# Designing a minibinder against a DUF4258 domain-containing protein

The target is a DUF4258 domain-containing protein from Anaerobutyricum hallii.

Target sequence: MVRVSKHASRRLKERCGLNKKSVQRMADIAFTNGMKQEDATGQLNRWMASLYCANMDANNIRIYGNYVYIFCGITLVTVLHVPHRLKNHVNEQKKRLVRNQEG

Starting binder: NSARIRRLIAEAEEFLRAGASKSGAREFLEKFAAAGKEIAKEDDDDDDDDELAQKMVRLKRRLRRILNQ

Backbone model:
Amino acid sequence: MVRVSKHASRRLKERCGLNKKSVQRMADIAFTNGMKQEDATGQLNRWMASLYCANMDANNIRIYGNYVYIFCGITLVTVLHVPHRLKNHVNEQKKRLVRNQEG
Amino acid sequence: NSARIRRLIAEAEEFLRAGASKSGAREFLEKFAAAGKEIAKEDDDDDDDDELAQKMVRLKRRLRRILNQ
Repeated sequence: MVRVSKHASRRLKERCGLNKKSVQRMADIAFTNGMKQEDATGQLNRWMASLYCANMDANNIRIYGNYVYIFCGITLVTVLHVPHRLKNHVNEQKKRLVRNQEG
Repeated sequence: NSARIRRLIAEAEEFLRAGASKSGAREFLEKFAAAGKEIAKEDDDDDDDDELAQKMVRLKRRLRRILNQ
């Protein structure tokens, strides 16, 4: 079970109207099932790398749904929307990841 | 741009090999933050840019550990 910071909880509530319990659940799902940077290529990989470099403490970044979850260890530091320009990249690379897992 | 990023990576690798300092590590982390923004803005699908992005993440982790010593 991940630890959700006050900043991340506020962001999810502002963006999605989620209460604290729902924020905790989504963060746990993202930590377990989210796409990793090492699964990403192209502009998505480079954008995720920029998030790593800009967030001093980040050591685990996951994409789940339309959001990017930035972790330090088991602590959720912040949540961002996937930029509109990258939404198709996420969908395409998620499909590729599912195909590779079938092999 | 990629040549500039490759040089930054090489400088960071030499810095880590030659006996890193906390003040030096912070300077490199700031440069990596700026370089990350530049590489994230490029629209081309250059495989070398993907490799550079991954190296920057790995080096960022090493530099961060120095700050935490």

Every structure and binding outcome here is a prediction from modelled complexes of target and binder, and none is measured.

## Leu29Phe

Q: Binder Leu29 sits in helix 2, its contacts unknown because the starting design cannot be placed reliably on the target. Would you classify Leu29Phe as affinity-enhancing, affinity-reducing or neutral in the predictions?

A: Neutral, as modelled. The placement remains uncertain, so contacts offer no explanation. The starting design stays the running best.

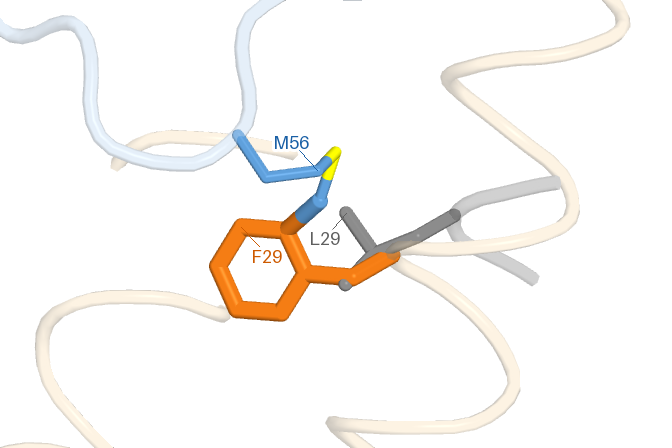
Leu29Phe near target Met56, with the old side chain gray, the new one orange and the target blue. Throughout, dashed lines are the polar contacts of just the one model drawn; the description keeps to bonds found in a majority of the models.

## Met56Leu+Asn68Arg

Q: Binder Met56 and Asn68 lie in helix 3, with no trustworthy contacts. Is Met56Leu+Asn68Arg predicted to favour binding or disfavour it?

A: It favours predicted binding and becomes the running best. The binder now has a definite placement, with Leu56 grazing target Cys53 and Arg68 forming a salt bridge with target Asp57. Charge pairing or leucine's shape could help, but the mutations arrive together and neither can take the credit alone.

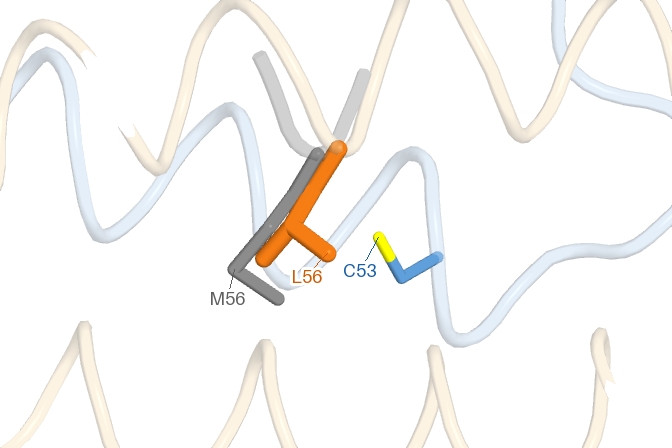
The binder's Met56Leu mutation with target Cys53.

## Arg61Tyr

Q: Binder Arg61, in helix 3, just brushes target Tyr52 and Asn59. Should we consider Arg61Tyr a downgrade from the running best?

A: No, the prediction is essentially a lateral move. Tyr61 rests against target Asn59 and hydrogen-bonds to its backbone, while binder Leu67 meets target Met56. These added contacts bring no clear benefit, and Arg61 stays.

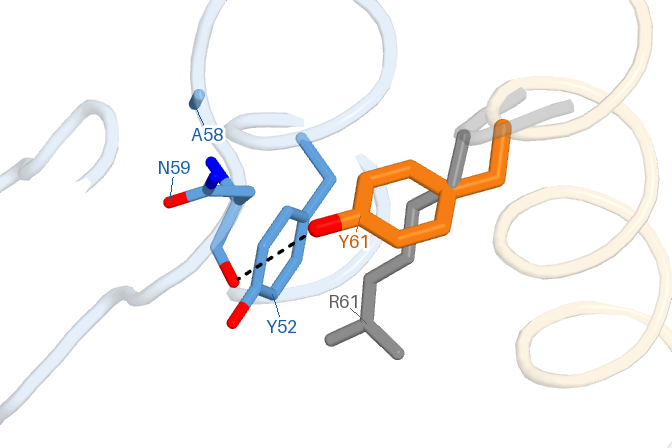
Arg61Tyr with target Tyr52, Ala58 and Asn59.

## Leu29Asn

Q: In the running best, binder Leu29 lies against target Met56. Does Leu29Asn enhance predicted affinity, reduce it or leave it alone?

A: It enhances predicted affinity and is carried forward. The polar Asn29 only skims target Cys53 and Met56, but contacts shift along helix 3. Binder Lys60 trades its hold on target Asn55 and Met56 for packing against Cys53, and binder Arg64 reaches target Asn59 and hydrogen-bonds to the Asp57 backbone. The benefit may come from this rearrangement.

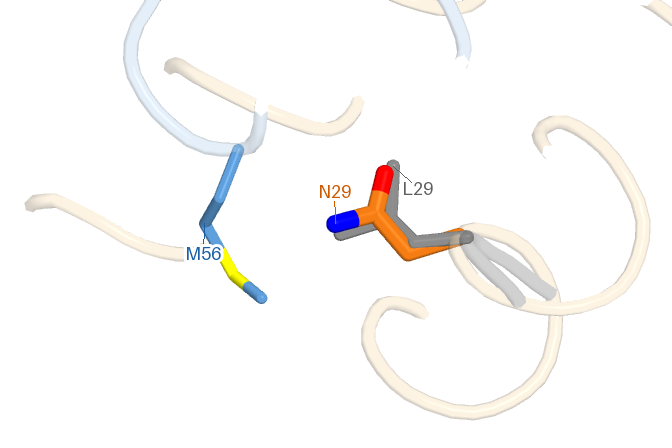
Leu29Asn beside target Met56.

## Gly36Tyr

Q: Binder Gly36, in helix 2, makes faint contact with target Ser50 and Cys53. Does Gly36Tyr help or hinder modelled binding?

A: It greatly hinders modelled binding, and Gly36 stays. The binder no longer settles convincingly on the target. Having no side chain, glycine allows a close approach, which a bulky ring probably blocks.

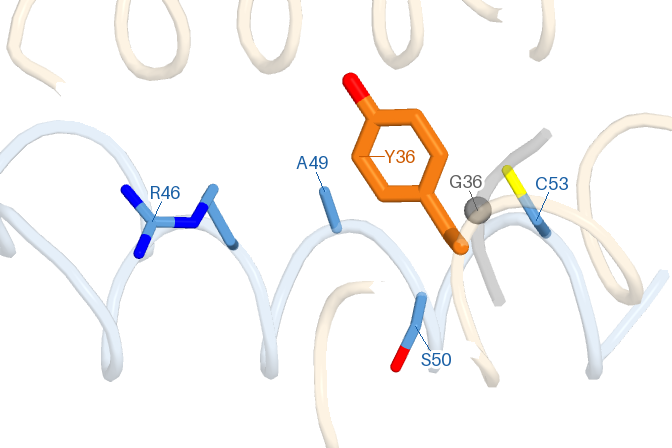
Gly36Tyr with target Arg46, Ala49, Ser50 and Cys53.

## Asp50Ala

Q: Binder Asp50, in helix 3, forms a salt bridge with target Arg46 and hydrogen-bonds to the target's Gly42 backbone, while its own backbone bonds to target Asn45. Is Asp50Ala a downgrade?

A: Yes, a predicted downgrade, so Asp50 stays. Ala50 has no lasting target contact, and binder Ala53 and Arg64 lose their packing against target Arg46 and Asn59, respectively. The carboxylate likely anchors this part of the helix through charge and hydrogen bonding, which a methyl group cannot supply.

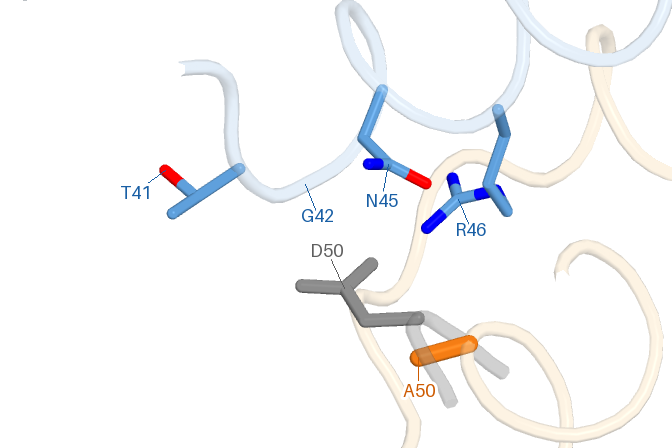
Asp50Ala with target Thr41, Gly42, Asn45 and Arg46.

## Asp49Glu

Q: Binder Asp49, also in helix 3, only grazes target Arg46. How would you classify the effect of Asp49Glu on computed affinity?

A: It computes as neutral, and Asp49 stays. The longer glutamate lies against target Arg46, but the charge is unchanged and the extra reach seems to add little.

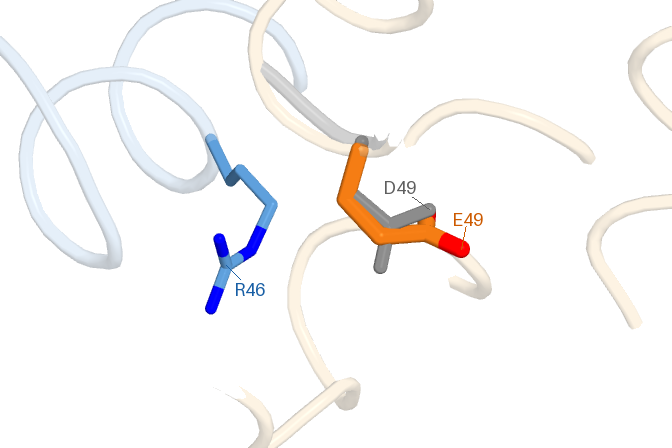
Asp49Glu beside target Arg46.

## Ile5Pro

Q: Binder Ile5, in helix 1, has no persistent contact with the target. Do you expect Ile5Pro to favour binding or disfavour it?

A: It favours binding in the model and joins the running best. Pro5 makes no lasting contact either, yet binder Asn29 now packs against target Met56, and binder Phe32 against target Cys53. Proline restricts the backbone and might adjust how the helices sit, though no direct contact explains the gain.

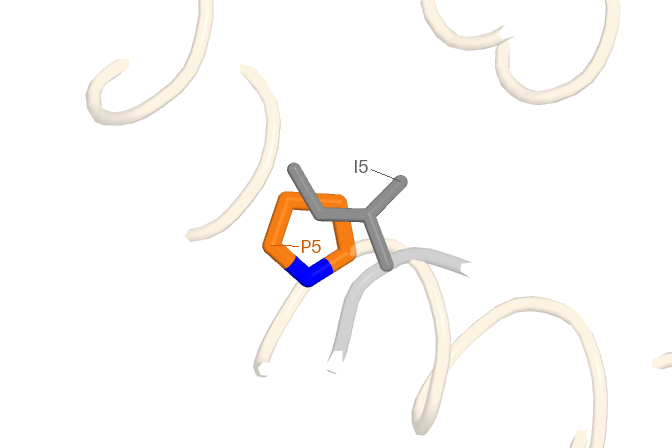
Ile5Pro, with no target residue near enough to draw.

## Phe32Leu

Q: Binder Phe32, in helix 2, rests against target Cys53. Would Phe32Leu be a step down from the running best?

A: Yes, a large predicted step down, and Phe32 stays. With Leu32 the complex has no dependable arrangement. Both residues are hydrophobic, so the ring's size and flat shape probably matter, either against the target or within the binder's own fold.

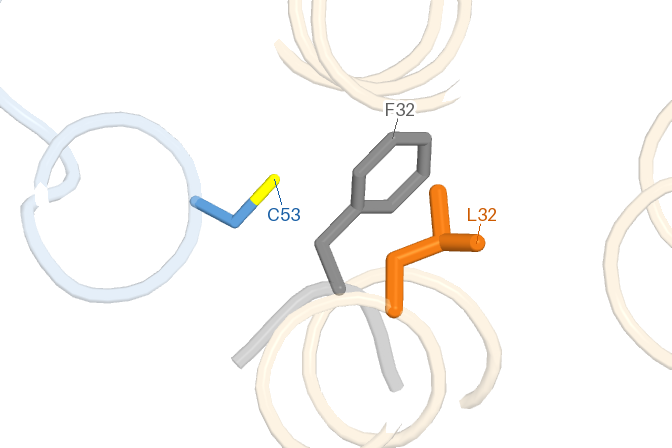
Phe32Leu beside target Cys53.

## Glu42Asp

Q: Binder Glu42, in the loop between helices 2 and 3, hydrogen-bonds through its backbone to target Arg46. Is Glu42Asp modelled as affinity-enhancing, affinity-reducing or neutral?

A: Neutral, by prediction, and it is not kept. The backbone bond persists, and binder Asp45 gains a salt bridge with target Arg46 to no clear advantage. Exchanging one acid for another plausibly matters little when the backbone makes the contact.

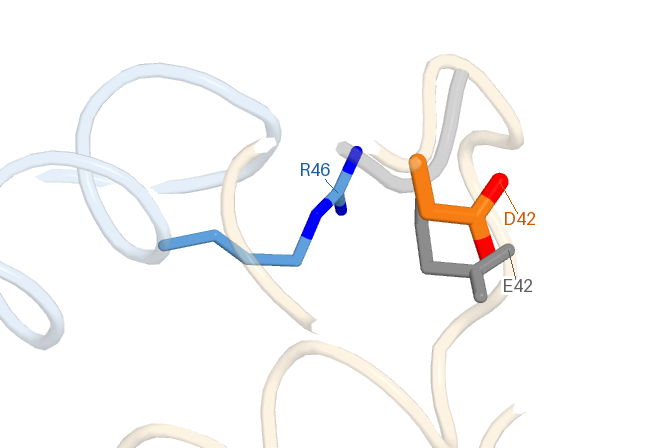
Glu42Asp with target Arg46.

## Glu42Ile

Q: Binder Glu42 still offers target Arg46 just that backbone bond. Does Glu42Ile work for or against predicted binding?

A: For it, the model says, and the mutation is kept. Ile42 preserves the bond and also packs against target Arg46, which gains a salt bridge with binder Asp44 and a hydrogen bond to the backbone of binder Asp46. Arginine has a hydrocarbon stem beneath its charged tip, and isoleucine may suit that stem better than either acid does.

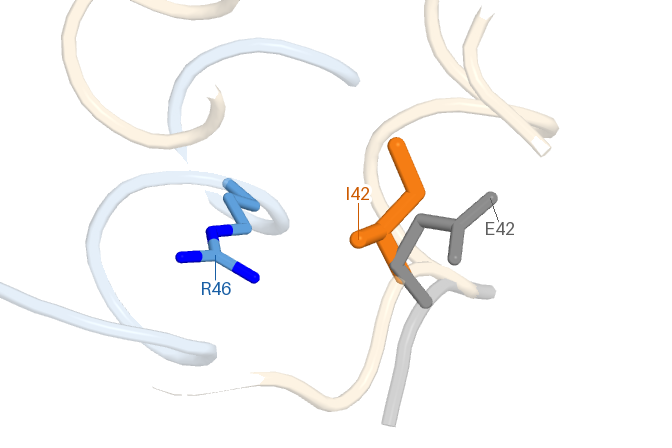
Glu42Ile with target Arg46.

## Asn29Phe

Q: Binder Asn29 sits against target Met56. Should Asn29Phe count as a downgrade?

A: No, it is modelled as a sideways move, and Asn29 stays. Phe29 also lies against target Met56, as does binder Leu67. Binder Lys60 leaves target Cys53 and hydrogen-bonds to the backbones of Tyr52 and Ala58. Since a small amide and a large ring fare alike, neither size nor polarity alone explains asparagine's earlier advantage over leucine.

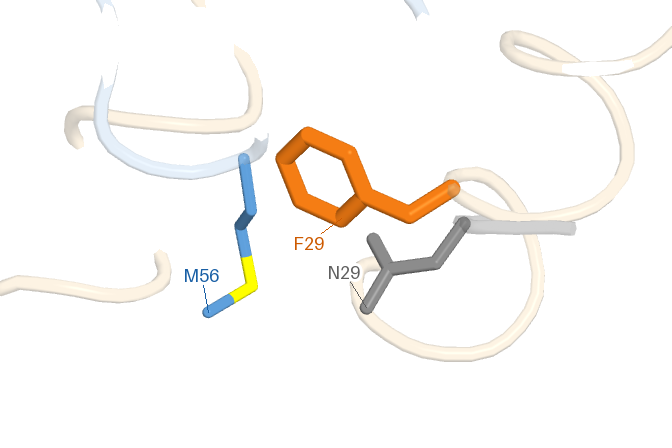
Asn29Phe beside target Met56.

## Arg64Lys

Q: Binder Arg64, in helix 3, lies against target Asp57 and Asn59 and hydrogen-bonds to the Asp57 backbone. Does Arg64Lys raise, lower or preserve expected affinity?

A: It lowers expected affinity, so Arg64 stays. Lys64 turns to target Tyr52 and Met56 and bonds to the backbones of Asn55 and Ala58. Binder Lys60 gains a bond to the target's Cys53 backbone, but binder Phe32 loses its packing there, and binder Asp50 and Arg61 lose hydrogen bonds to target Asn45 and Tyr52, respectively. Charge alone seems insufficient, and arginine's longer, broader side chain may keep the interface aligned.

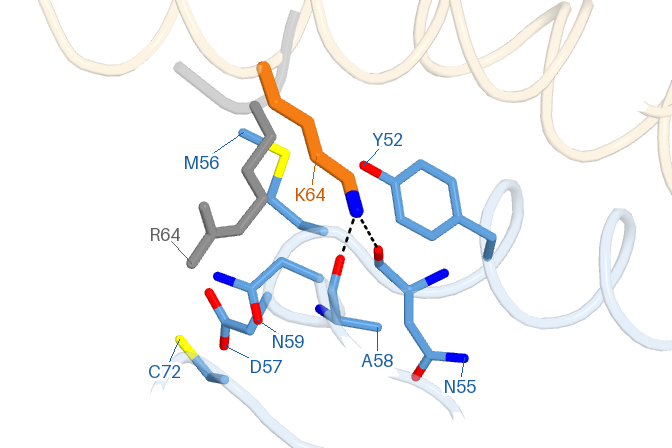
Arg64Lys with target Tyr52, Asn55 through Asn59, and Cys72.

## Gln54Arg

Q: Binder Gln54, in helix 3, lightly brushes target Gln37 and Asn45. Does Gln54Arg favour or disfavour computed binding?

A: It favours computed binding and enters the running best. Arg54 hydrogen-bonds to the backbones of target Gln37 and Ala40. Its length and donor-rich tip probably let it engage carbonyl oxygens that glutamine cannot readily reach.

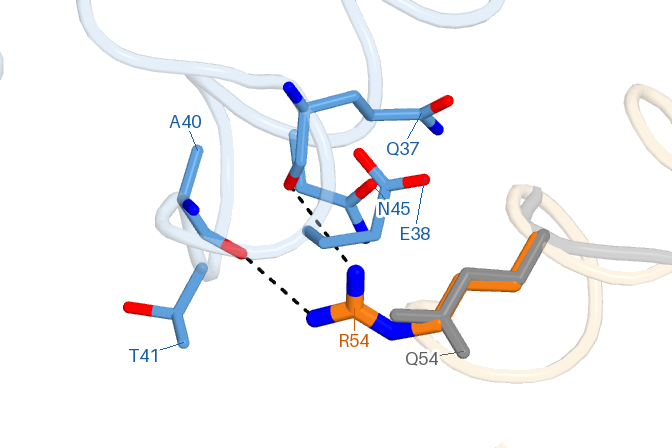
Gln54Arg with target Gln37, Glu38, Ala40, Thr41 and Asn45.

## Lys60Ile

Q: Binder Lys60, in helix 3, now lies along target Tyr52 and Met56 and hydrogen-bonds to the backbones of target Asn55, Met56 and Ala58. Is Lys60Ile a downgrade from the running best?

A: Yes, a downgrade in the model, and Lys60 stays. Ile60 rests against target Cys53, which binder Phe32 loses, and binder Arg64 lets go of target Asp57. New packing elsewhere, including binder Val57 against target Gln37, does not compensate. The likely cost is lysine's amino group, since isoleucine's side chain cannot hydrogen-bond to the target's loop.

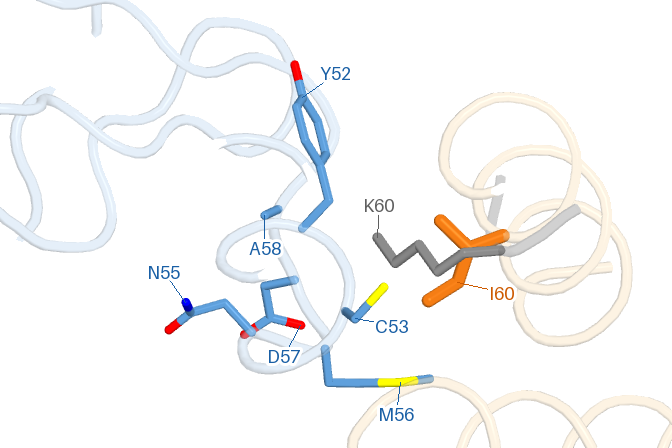
Lys60Ile with target Tyr52, Cys53 and Asn55 through Ala58.

## Gly36Phe

Q: Binder Gly36 still just skims target Ser50 and Cys53. In the predictions, is Gly36Phe affinity-enhancing, affinity-reducing or neutral?

A: Strongly affinity-reducing, as predicted, so glycine remains. No reliable placement survives. Phenylalanine lacks tyrosine's hydroxyl yet also fares far worse, which points to the ring's bulk as the trouble.

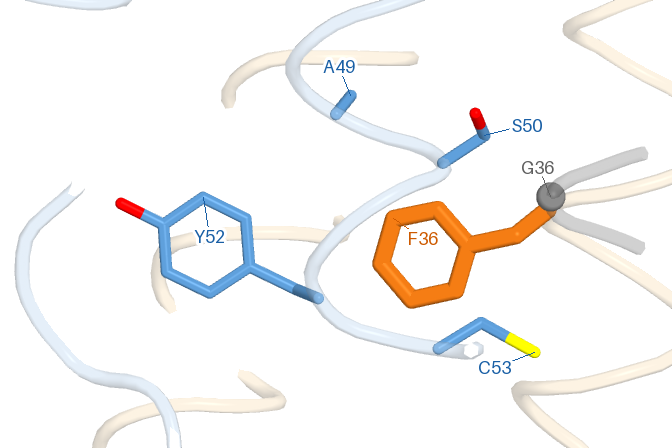
Gly36Phe with target Ala49, Ser50, Tyr52 and Cys53.

## Val57Ile

Q: Binder Val57, in helix 3, nestles against target Ala49 and Tyr52. Is Val57Ile expected to favour binding or disfavour it?

A: It strongly disfavours predicted binding, and Val57 stays. Ile57 keeps those contacts and adds target Gln37, but binder Arg54 loses its hydrogen bond to the Gln37 backbone, and binder Asp50 loses its side-chain bond to target Asn45. The extra carbon may crowd a snug site and push these polar partners apart.

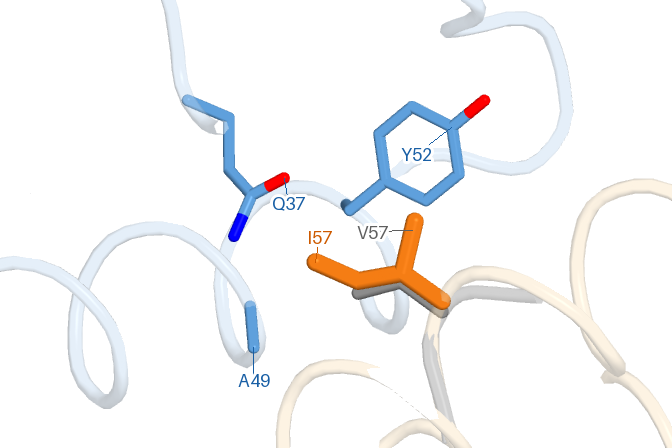
Val57Ile with target Gln37, Ala49 and Tyr52.

## Ile5Pro+Leu29Asn+Glu42Ile+Gln54Arg+Met56Leu+Asn68Arg

The best design overall carries these mutations. It is predicted to bind far better than the start, with a confidently modelled interface.

Final binder: NSARPRRLIAEAEEFLRAGASKSGAREFNEKFAAAGKEIAKIDDDDDDDDELARKLVRLKRRLRRILRQ

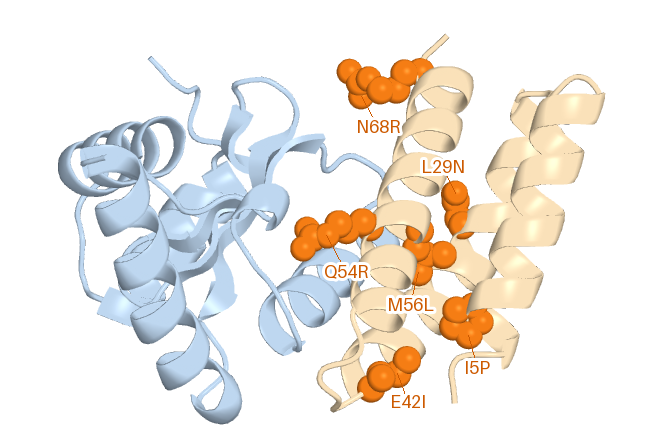
The whole final complex, with the target pale blue, the binder pale orange and side chains that differ from the start as orange spheres.

## What this target wants from a binder

The predictions favour an interface carried mainly by binder helix 3, with long, basic side chains that hydrogen-bond to the target's backbone. Binder Arg54 serves target Gln37 and Ala40, while binder Lys60 and Arg64 hold the target loop from Asn55 to Ala58. Binder Leu56, Val57, Arg61 and Leu67 add packing across target Ala49, Tyr52, Cys53 and Met56. The early salt bridge from binder Arg68 is not among the final contacts.

Around target Arg46, the models favour acids at binder Asp50 and Asp44, backbone hydrogen bonds from the binder's loop, and a hydrophobic Ile42. On binder helix 2 they prefer aromatic Phe32 against target Cys53 and glycine at position 36, while position 29 accepts asparagine or phenylalanine. Binder Pro5 appears to help indirectly.

The predictions argue most strongly against rings at binder position 36, leucine at 32 and isoleucine at 57. They also disfavour alanine at 50, isoleucine at 60 and lysine at 64. Even a mutation that preserves charge or hydrophobicity can cost predicted affinity here, so side-chain shape and reach deserve close attention.